# Designing a nanobody against a Leptospira acyltransferase

The target, an acyltransferase from Leptospira: MGRLYLYGADGEIRIGNDCSINTNVVVGGSGGLISIGNDVLIGPNVVLRTADHGTELGELMRKQRHKRGTIIIEDDVWIASNVVVTKDVKISVGSVIAAGAVVTRDTEPYSVNAGIPAKKIGMRRK

The starting nanobody, numbered sequentially rather than by an antibody scheme: QVQLQESGGGLVQAGGSLRLSCAASGSISGESIVGWYRQAPGKQREFVAISYEDNTQAAGSVKGRFTISRDNAKNTVYLQMNSLEPEDTAVYYCNVLPDYSEYWGQGTQVTVSA

A model of the two together, with the target as the first chain:
């Protein structure tokens, strides 16, 4: 059973042309921005997470709001199934993210990335 | 289009070894990303090992014990599993990303008894 799950009243999601977004993609746009370029493929069960709880020094936990963030997915990116992308990550043009990876840092253009946390394991061939 | 068939699972005692195979119905090249994943009861599917070109990576929990390999001429991906532990009990799935398409096999059960 597949679905695109969106939540967050004041978040923004931008999606370019010719994208394919598969089933069970959860987009956490709670006050954050998710920007997806052109020709992006996103596999099933992918989570794009733009928020964490605040942990700033000197504040009570219940007073802290979820920190909002941005996820940028540039053109020609391919995200395979069961990937998690955390806030403030740019997945650079042409990147491939292998199944099951957790992406916590920006990727290099045209890189192939895998694992938990995701690390570059190669470059795409043209 | 590409069909994947895992084999080689079974029951094995702790400390033992198994070799899993994944036969693909179509060509896999060094440019295909190939991998093994596993899912234990009540858990989400997790990364085990992956190969891209001549590079491989394994999850920390299996590093040094499991080795992914591939024979592109036979369109087959392997997982050599050594020093098996009860915590390795799971259904193991083959995954192949050849050309903007993603394919999964149906899985093979591995059960490691104490």
């Amino acid at each position: 059973m597949g679905r695109l799950y969106l939540y967050g009243a004041d978040g923004e999601i931008r999606i370019g042309n010719d994208c394919s977004i598969n089933t069970n993609v959860v987009v956490g746009g709670s006050g954050g921005l998710i920007s997806i370029g052109n020709d992006v493929l996103i596999g099933p069960n992918v989570v794009l997470r733009t928020a964490d709880h605040g942990t700033e020094l000197g504040e009570l936990m219940r007073k802290q709001r979820h920190k909002r963030g941005t996820i940028i997915i540039e053109d020609d990116v391919w995200i395979a199934s069961n990937v998690v992308v955390t806030k403030d990550v740019k997945i650079s043009v042409g990147s491939v993210i292998a199944a099951g990876a957790v992406v916590t840092r920006d990727t290099e253009p045209y890189s192939v990335n895998a694992g938990i946390p995701a690390k570059k394991i190669g470059m795409r061939r043209k | 289009q590409v069909q994947l068939q895992e084999s080689g699972g079974g029951l094995v005692q702790a400390g033992g070894s198994l070799r899993l195979s994944c036969a693909a119905s179509g060509s896999i090249s060094g440019e295909s990303i190939v991998g093994w994943y596993r899912q234990a009861p009540g858990k989400q599917r997790e990364f085990v090992a992956i190969s891209y070109e001549d590079n491989t990576q394994a999850a920390g929990s299996v590093k040094g014990r499991f080795t992914i390999s591939r024979d592109n001429a036979k369109n087959t991906v392997y997982l050599q599993m050594n020093s098996l532990e009860p915590e390795d009990t799971a259904v193991y799935y083959c995954n192949v990303l050849p050309d903007y398409s993603e394919y999964w096999g149906q899985g093979t059960q591995v059960t490691v008894s104490a």

Every structure and outcome here comes from a computer prediction, and none is measured in an assay.

1. The first variant makes three swaps in the binder's CDR2 loop, E53Q, D54E and Q57M, and comes out far ahead of the starting design in the prediction. Where Q57 only grazed the target, M57 lies against its A114, K119 and I121. Q53 trades a salt bridge with target R125 for a hydrogen bond to the backbone of target M123, while position 54 has no stable contact before or after. Methionine's flexible, nonpolar chain plausibly suits its largely hydrophobic patch, but the credit cannot be divided. All three swaps carry forward into the current lead.

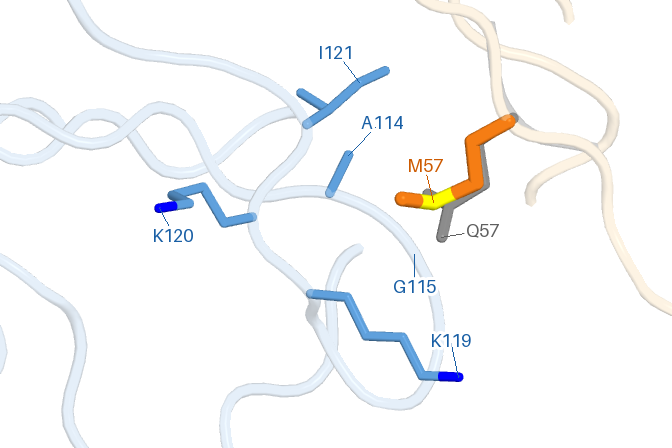
Q57M beside target A114, K119 and I121, with the old side chain in gray, the new one in orange and target residues in blue. Dashes in these pictures mark polar contacts in a single prediction; the text counts only contacts that most of the models share.

2. L97K, Y100P and S101D, all in CDR3, put the variant far behind the current lead in the prediction. In the lead, L97 rests on target W78 and A80, Y100 meets target L41 and R124, and S101 is at the margin. The variant has no reliably predicted position on the target. A charge on a hydrophobic patch or a proline constraining the loop could each be responsible.

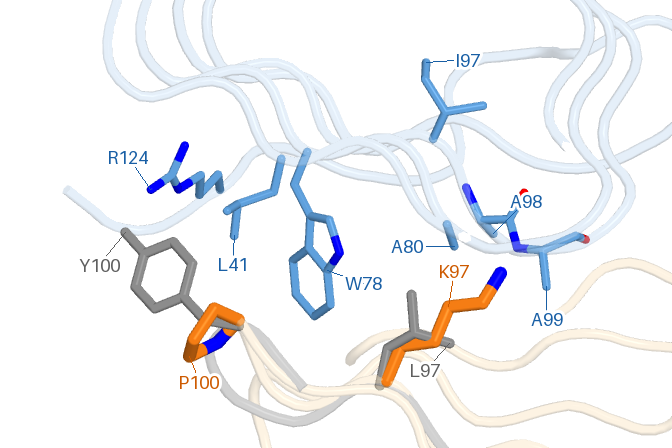
L97K and Y100P, overlaid on the earlier design's pose, near target L41, W78, A80 and R124.

3. With N95F alone, at the base of CDR3, the design comes out far behind. N95 only brushes target A99, yet with phenylalanine there the prediction cannot place the binder with confidence. The ring may be too bulky for this spot, or the asparagine may help shape the loop.

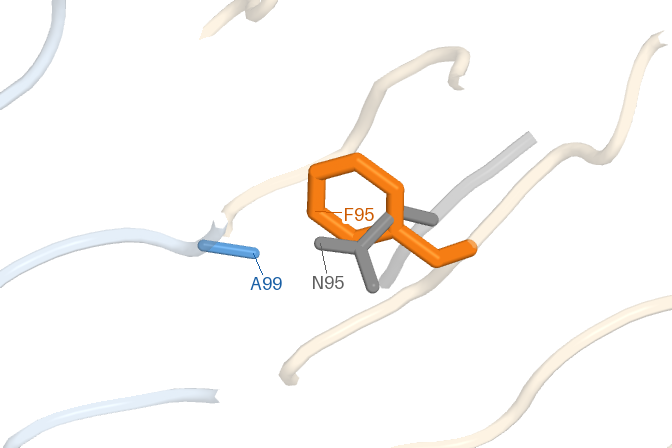
N95F next to target A99.

4. The CDR3 swap Y100R comes out ahead in the prediction. The tyrosine lay against target L41 and hydrogen-bonded to target R124. Arginine keeps the L41 contact, leans on target W78, forms a salt bridge with target D76 and hydrogen-bonds to the backbone of target D39. A long chain with a positive tip seems to suit hydrophobic residues bordered by acidic ones. Binder E31 loses its salt bridge to target R125, but this variant becomes the current lead.

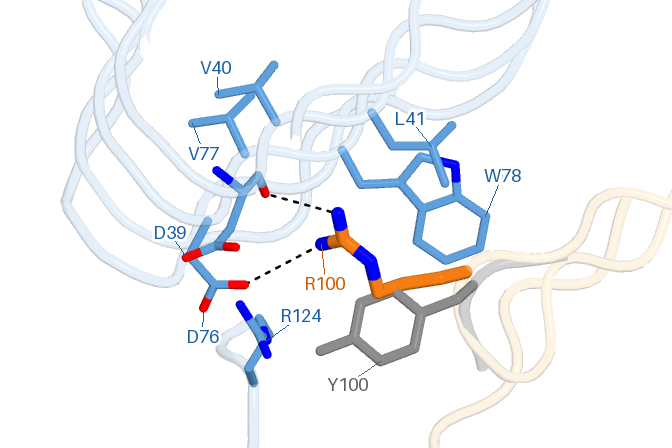
Y100R among target D39, L41, D76, W78 and R124.

5. Y52F removes a hydroxyl group in CDR2 and finishes about level with the current lead. The ring still covers target V112, I121 and G122, and it now rests against target M123 instead of hydrogen-bonding to its backbone. This suggests that the ring matters more than the hydroxyl. The lead keeps Y52.

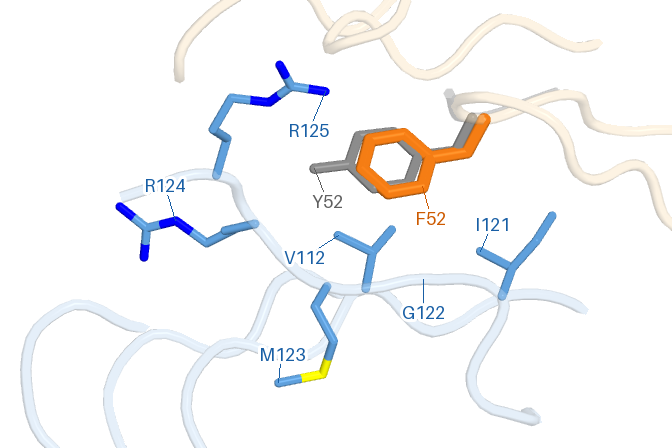
Y52F against target V112, I121, G122 and M123.

6. L97P, in CDR3, lands far behind in the prediction. Leucine spans target W78, A80 and A98, whereas proline reaches only W78, and binder R100 also loses its hydrogen bond to target D39. Proline probably both covers too little of the hydrophobic patch and alters the course of the loop.

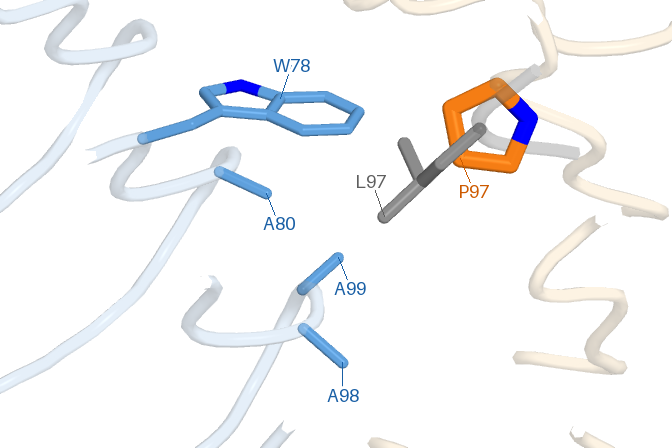
L97P with target W78, A80, A98 and A99.

7. Combining T56W in CDR2 with L97Y and R100Y in CDR3 leaves the variant far behind. No dependable arrangement of the complex emerges, so the new contacts are unknown. Large aromatics replace a threonine that skims target I121, the leucine on the target's W78 patch and the arginine paired with target D76. Crowding and the lost charge are both possible causes.

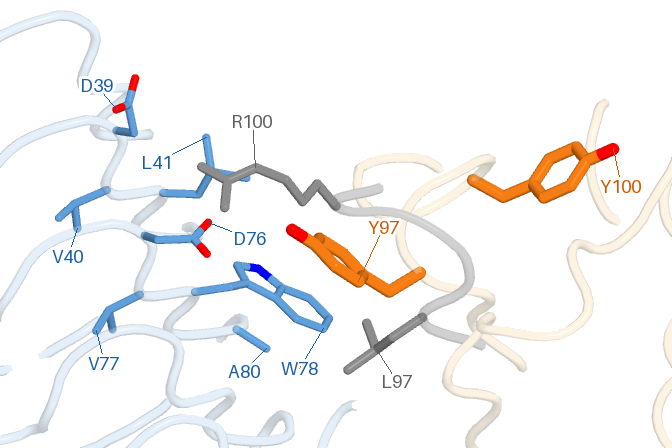
L97Y and R100Y near target D39, L41, D76, W78 and A80.

8. Y52F returns alongside D99G and R100Y, and the trio comes out behind in the prediction. F52 keeps the ring contacts, and position 99 still hardly meets target W78. Y100 regains its hydrogen bond to target R124 but gives up target D39 and D76, while binder L97 slips off target A80 and A98. Since Y52F alone changed little, undoing the arginine is a likely cause, though glycine may also loosen CDR3.

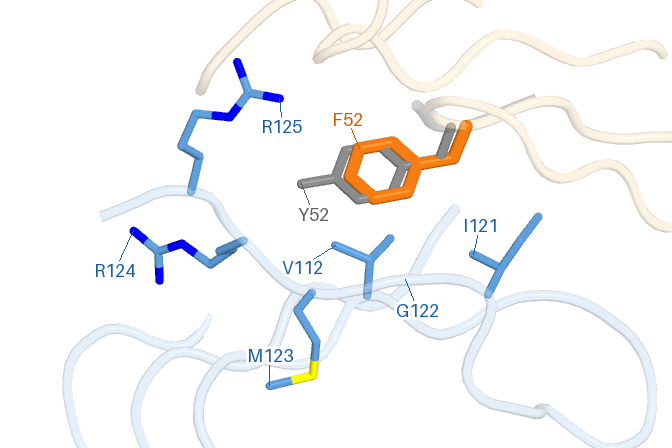
Y52F alongside target V112, I121, G122 and M123.

9. Tried by itself, L97Y falls behind the current lead. Tyrosine holds on to target W78 and A80 and adds a hydrogen bond to the backbone of target A99, but it loses the contact with target A98. Leucine's compact, branched shape seems to fit this surface better, and the extra hydrogen bond does not make up the difference.

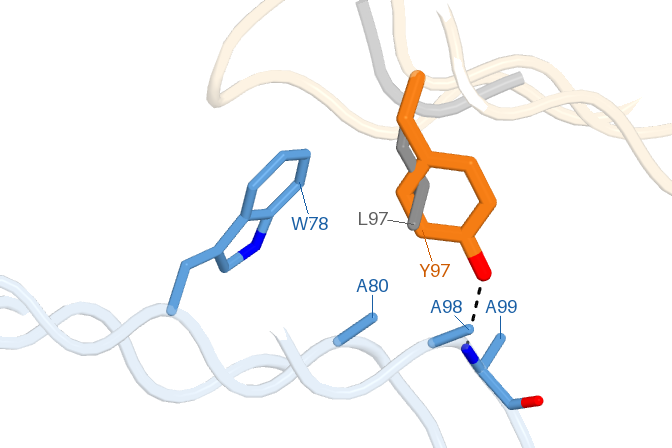
L97Y beside target W78, A80, A98 and A99.

10. The variant carrying Y52L and E54K in CDR2 and E102Q in CDR3 comes out far behind. In the current lead, Y52 lies across the target's I121 strand, E54 now has a salt bridge with target R125, and E102 hydrogen-bonds to target S81. The variant's placement is too uncertain to show what survives. Losing the ring and putting a positive charge near R125 are plausible costs, but no swap is isolated.

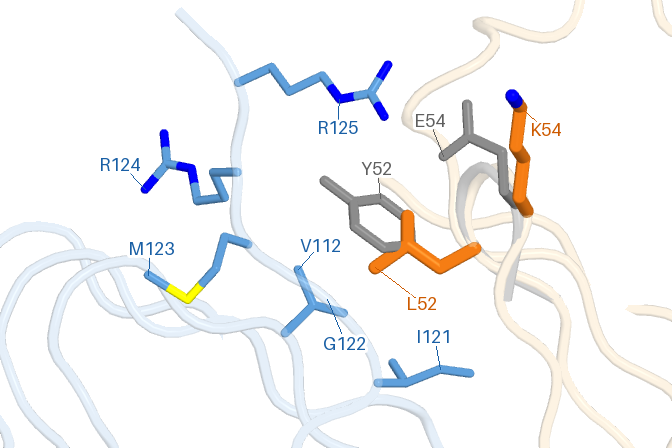
Y52L and E54K, overlaid on the earlier design's pose, near target V112, I121, M123 and R125.

11. P98Q, in CDR3, moves ahead in the prediction. Both residues make only glancing contact with target W78, and the one change elsewhere is that binder R100 no longer leans on that tryptophan. The contacts do not explain the gain, though removing a proline might let the loop settle more comfortably. Q98 joins the current lead.

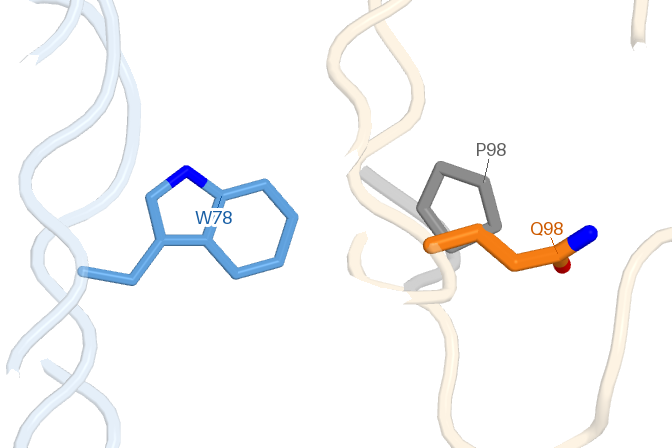
P98Q next to target W78.

12. One swap in each CDR, E31P, E54N and L97E, sets the design behind. Binder positions 31 and 54 both let go of target R125, and Q53 loses its hydrogen bond to target M123. E97 still meets target W78 and A98 and adds a backbone hydrogen bond at target A99, but leaves target A80. The cost could lie in releasing R125, in placing an acid on a nonpolar patch, or in both.

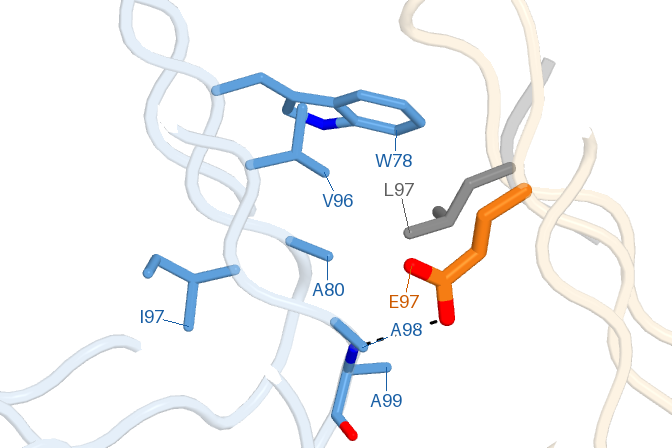
L97E among target W78, A80, A98 and A99.

13. Together, the CDR3 swaps N95F, R100K and E102S come out far behind in the prediction. F95 settles against target A99, K100 keeps only target L41, and the short S102 loses the glutamate's hold on target A80 and S81. N95F was very costly by itself in an earlier lead, so it is a suspect here, as are the missing hydrogen bonds to S81.

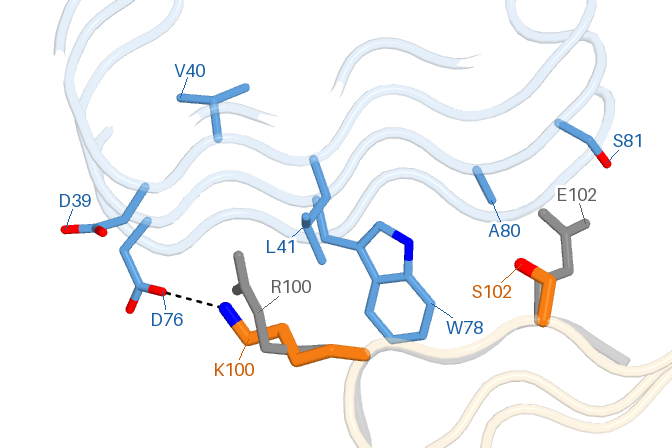
R100K and E102S with target D39, L41, D76, A80 and S81.

14. S101N leaves the prediction essentially unchanged. Serine and asparagine alike only skim target W78, so this CDR3 side chain appears to contribute little to the interface. The current lead keeps S101.

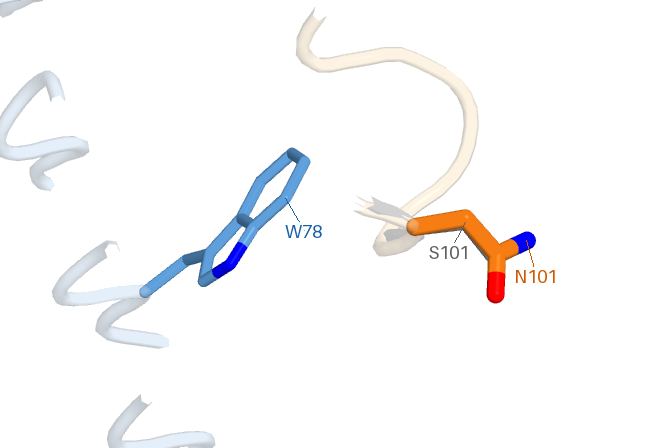
S101N beside target W78.

15. On its own, R100K comes out roughly even with the current lead. Lysine stays against target L41 but lacks the salt bridge to target D76 and the hydrogen bond to target D39. Those particular bonds therefore look dispensable, and arginine's advantage over tyrosine may come from having a long, positive side chain near an acidic area. R100 stays.

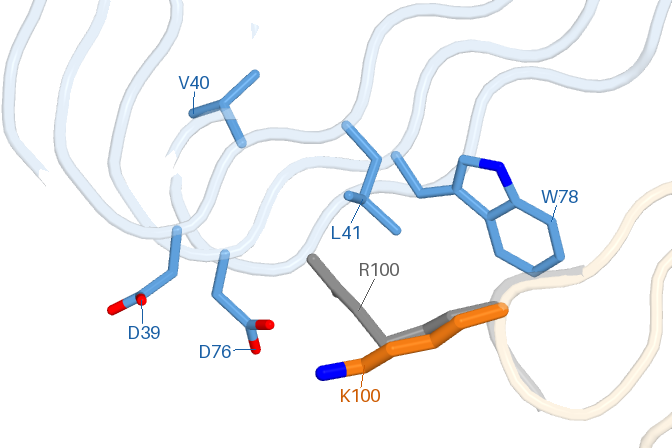
R100K near target D39, L41, D76 and W78.

16. A variant with E54R, L97I and R100V trails in the prediction. R54 loses the salt bridge to target R125, I97 keeps target W78 and A98 but misses A80, and V100 touches only target L41. Reversing one charge, removing another and changing the branching at position 97 could all contribute.

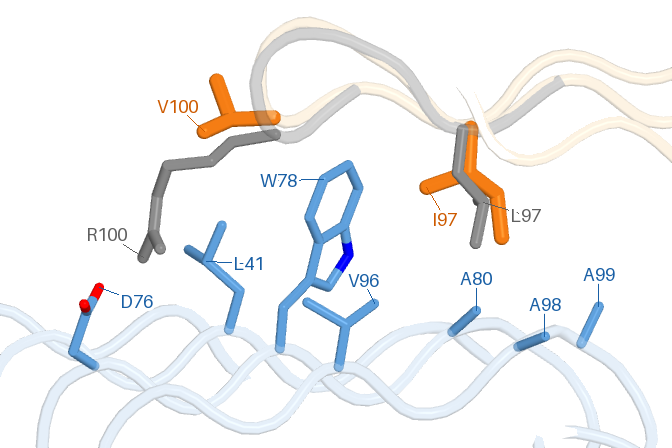
L97I and R100V among target L41, D76, W78, A80 and A98.

17. With Y52T, E54M and R100S, the design ends up far behind the current lead. Of the surface the tyrosine covered, T52 retains only target I121. M54 cannot form the salt bridge with target R125, and S100 scarcely reaches target L41 and W78. Binder Q53, M57 and L97 lose contacts too, suggesting that the combination loosens CDR2 and CDR3 at once.

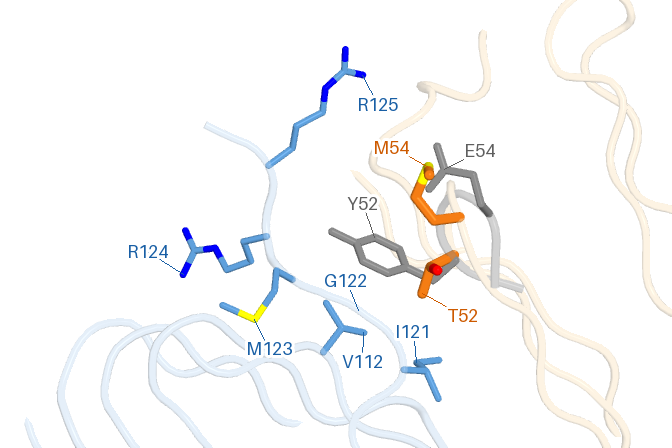
Y52T and E54M beside target V112, I121, M123 and R125.

18. S101G comes out neither ahead nor behind to any clear degree. Glycine, like serine, sits at the fringe of target W78, and binder W104 loses its hydrogen bond to target S81 at no evident cost. Position 101 again looks tolerant, and the serine remains.

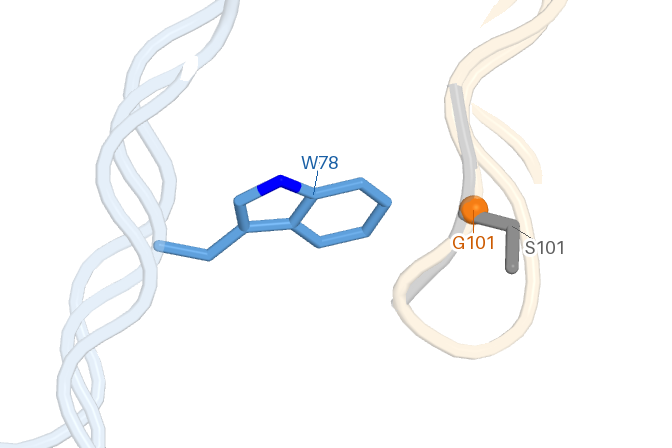
S101G next to target W78.

19. The CDR1 swap I33R comes out far behind in the prediction. Isoleucine nestles against target V96 and V112, while the arginine variant cannot be placed reliably. A long, charged side chain is probably a poor match for these valines, which offer nothing to offset its charge.

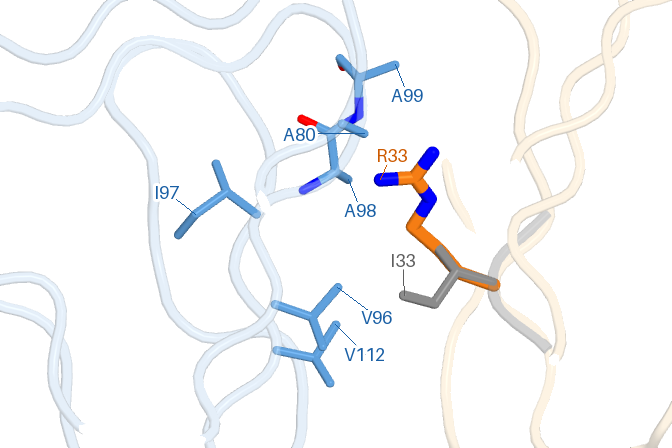
I33R, overlaid on the earlier design's pose, near target V96, A98 and V112.

The best design overall is variant 11, which carries E53Q, D54E, Q57M, P98Q and Y100R. It comes out far ahead of the starting nanobody, and its interface is predicted with confidence.

Its sequence: QVQLQESGGGLVQAGGSLRLSCAASGSISGESIVGWYRQAPGKQREFVAISYQENTMAAGSVKGRFTISRDNAKNTVYLQMNSLEPEDTAVYYCNVLQDRSEYWGQGTQVTVSA

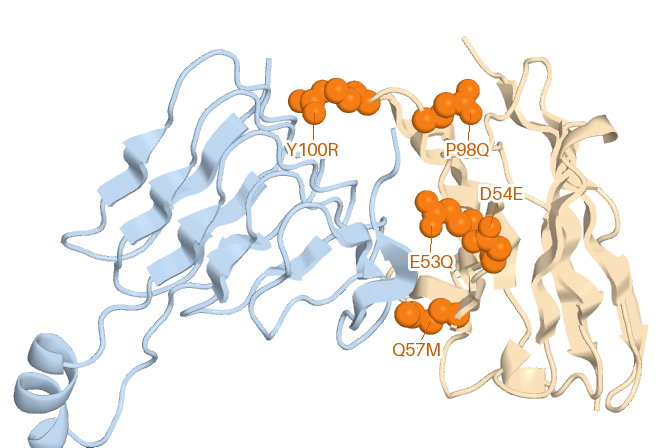
The whole final complex, with the target in pale blue, the binder in pale orange and the side chains that differ from the start as orange spheres.

Against this target, the predictions favor well-fitted hydrophobic contacts with complementary charges around them. Binder I33 sits on the target's valines, and leucine at 97 covers target W78, A80 and A98. Position 52 does equally well with tyrosine or phenylalanine along the target's I121 strand, where binder M57 also lies. Position 100 favors a long, positive side chain, either arginine or lysine, near target L41 and D76.

The favored design also gathers binder E31, Q53 and E54 around target R125 and hydrogen-bonds binder E102 to target S81, although no single swap isolates these roles or that of M57. Binder N55 and the framework residues Y37, F47, I50 and W104 complete the modelled interface and are untested. Glutamine is preferred to proline at 98, and position 101 accepts serine, asparagine or glycine.

The predictions argue against arginine at 33, phenylalanine at 95, and proline or tyrosine at 97. With less certainty, because the evidence comes from combined swaps, they also disfavor a charge at 97, a non-aromatic residue at 52, a short side chain at 100, and the loss of the glutamates at 54 and 102.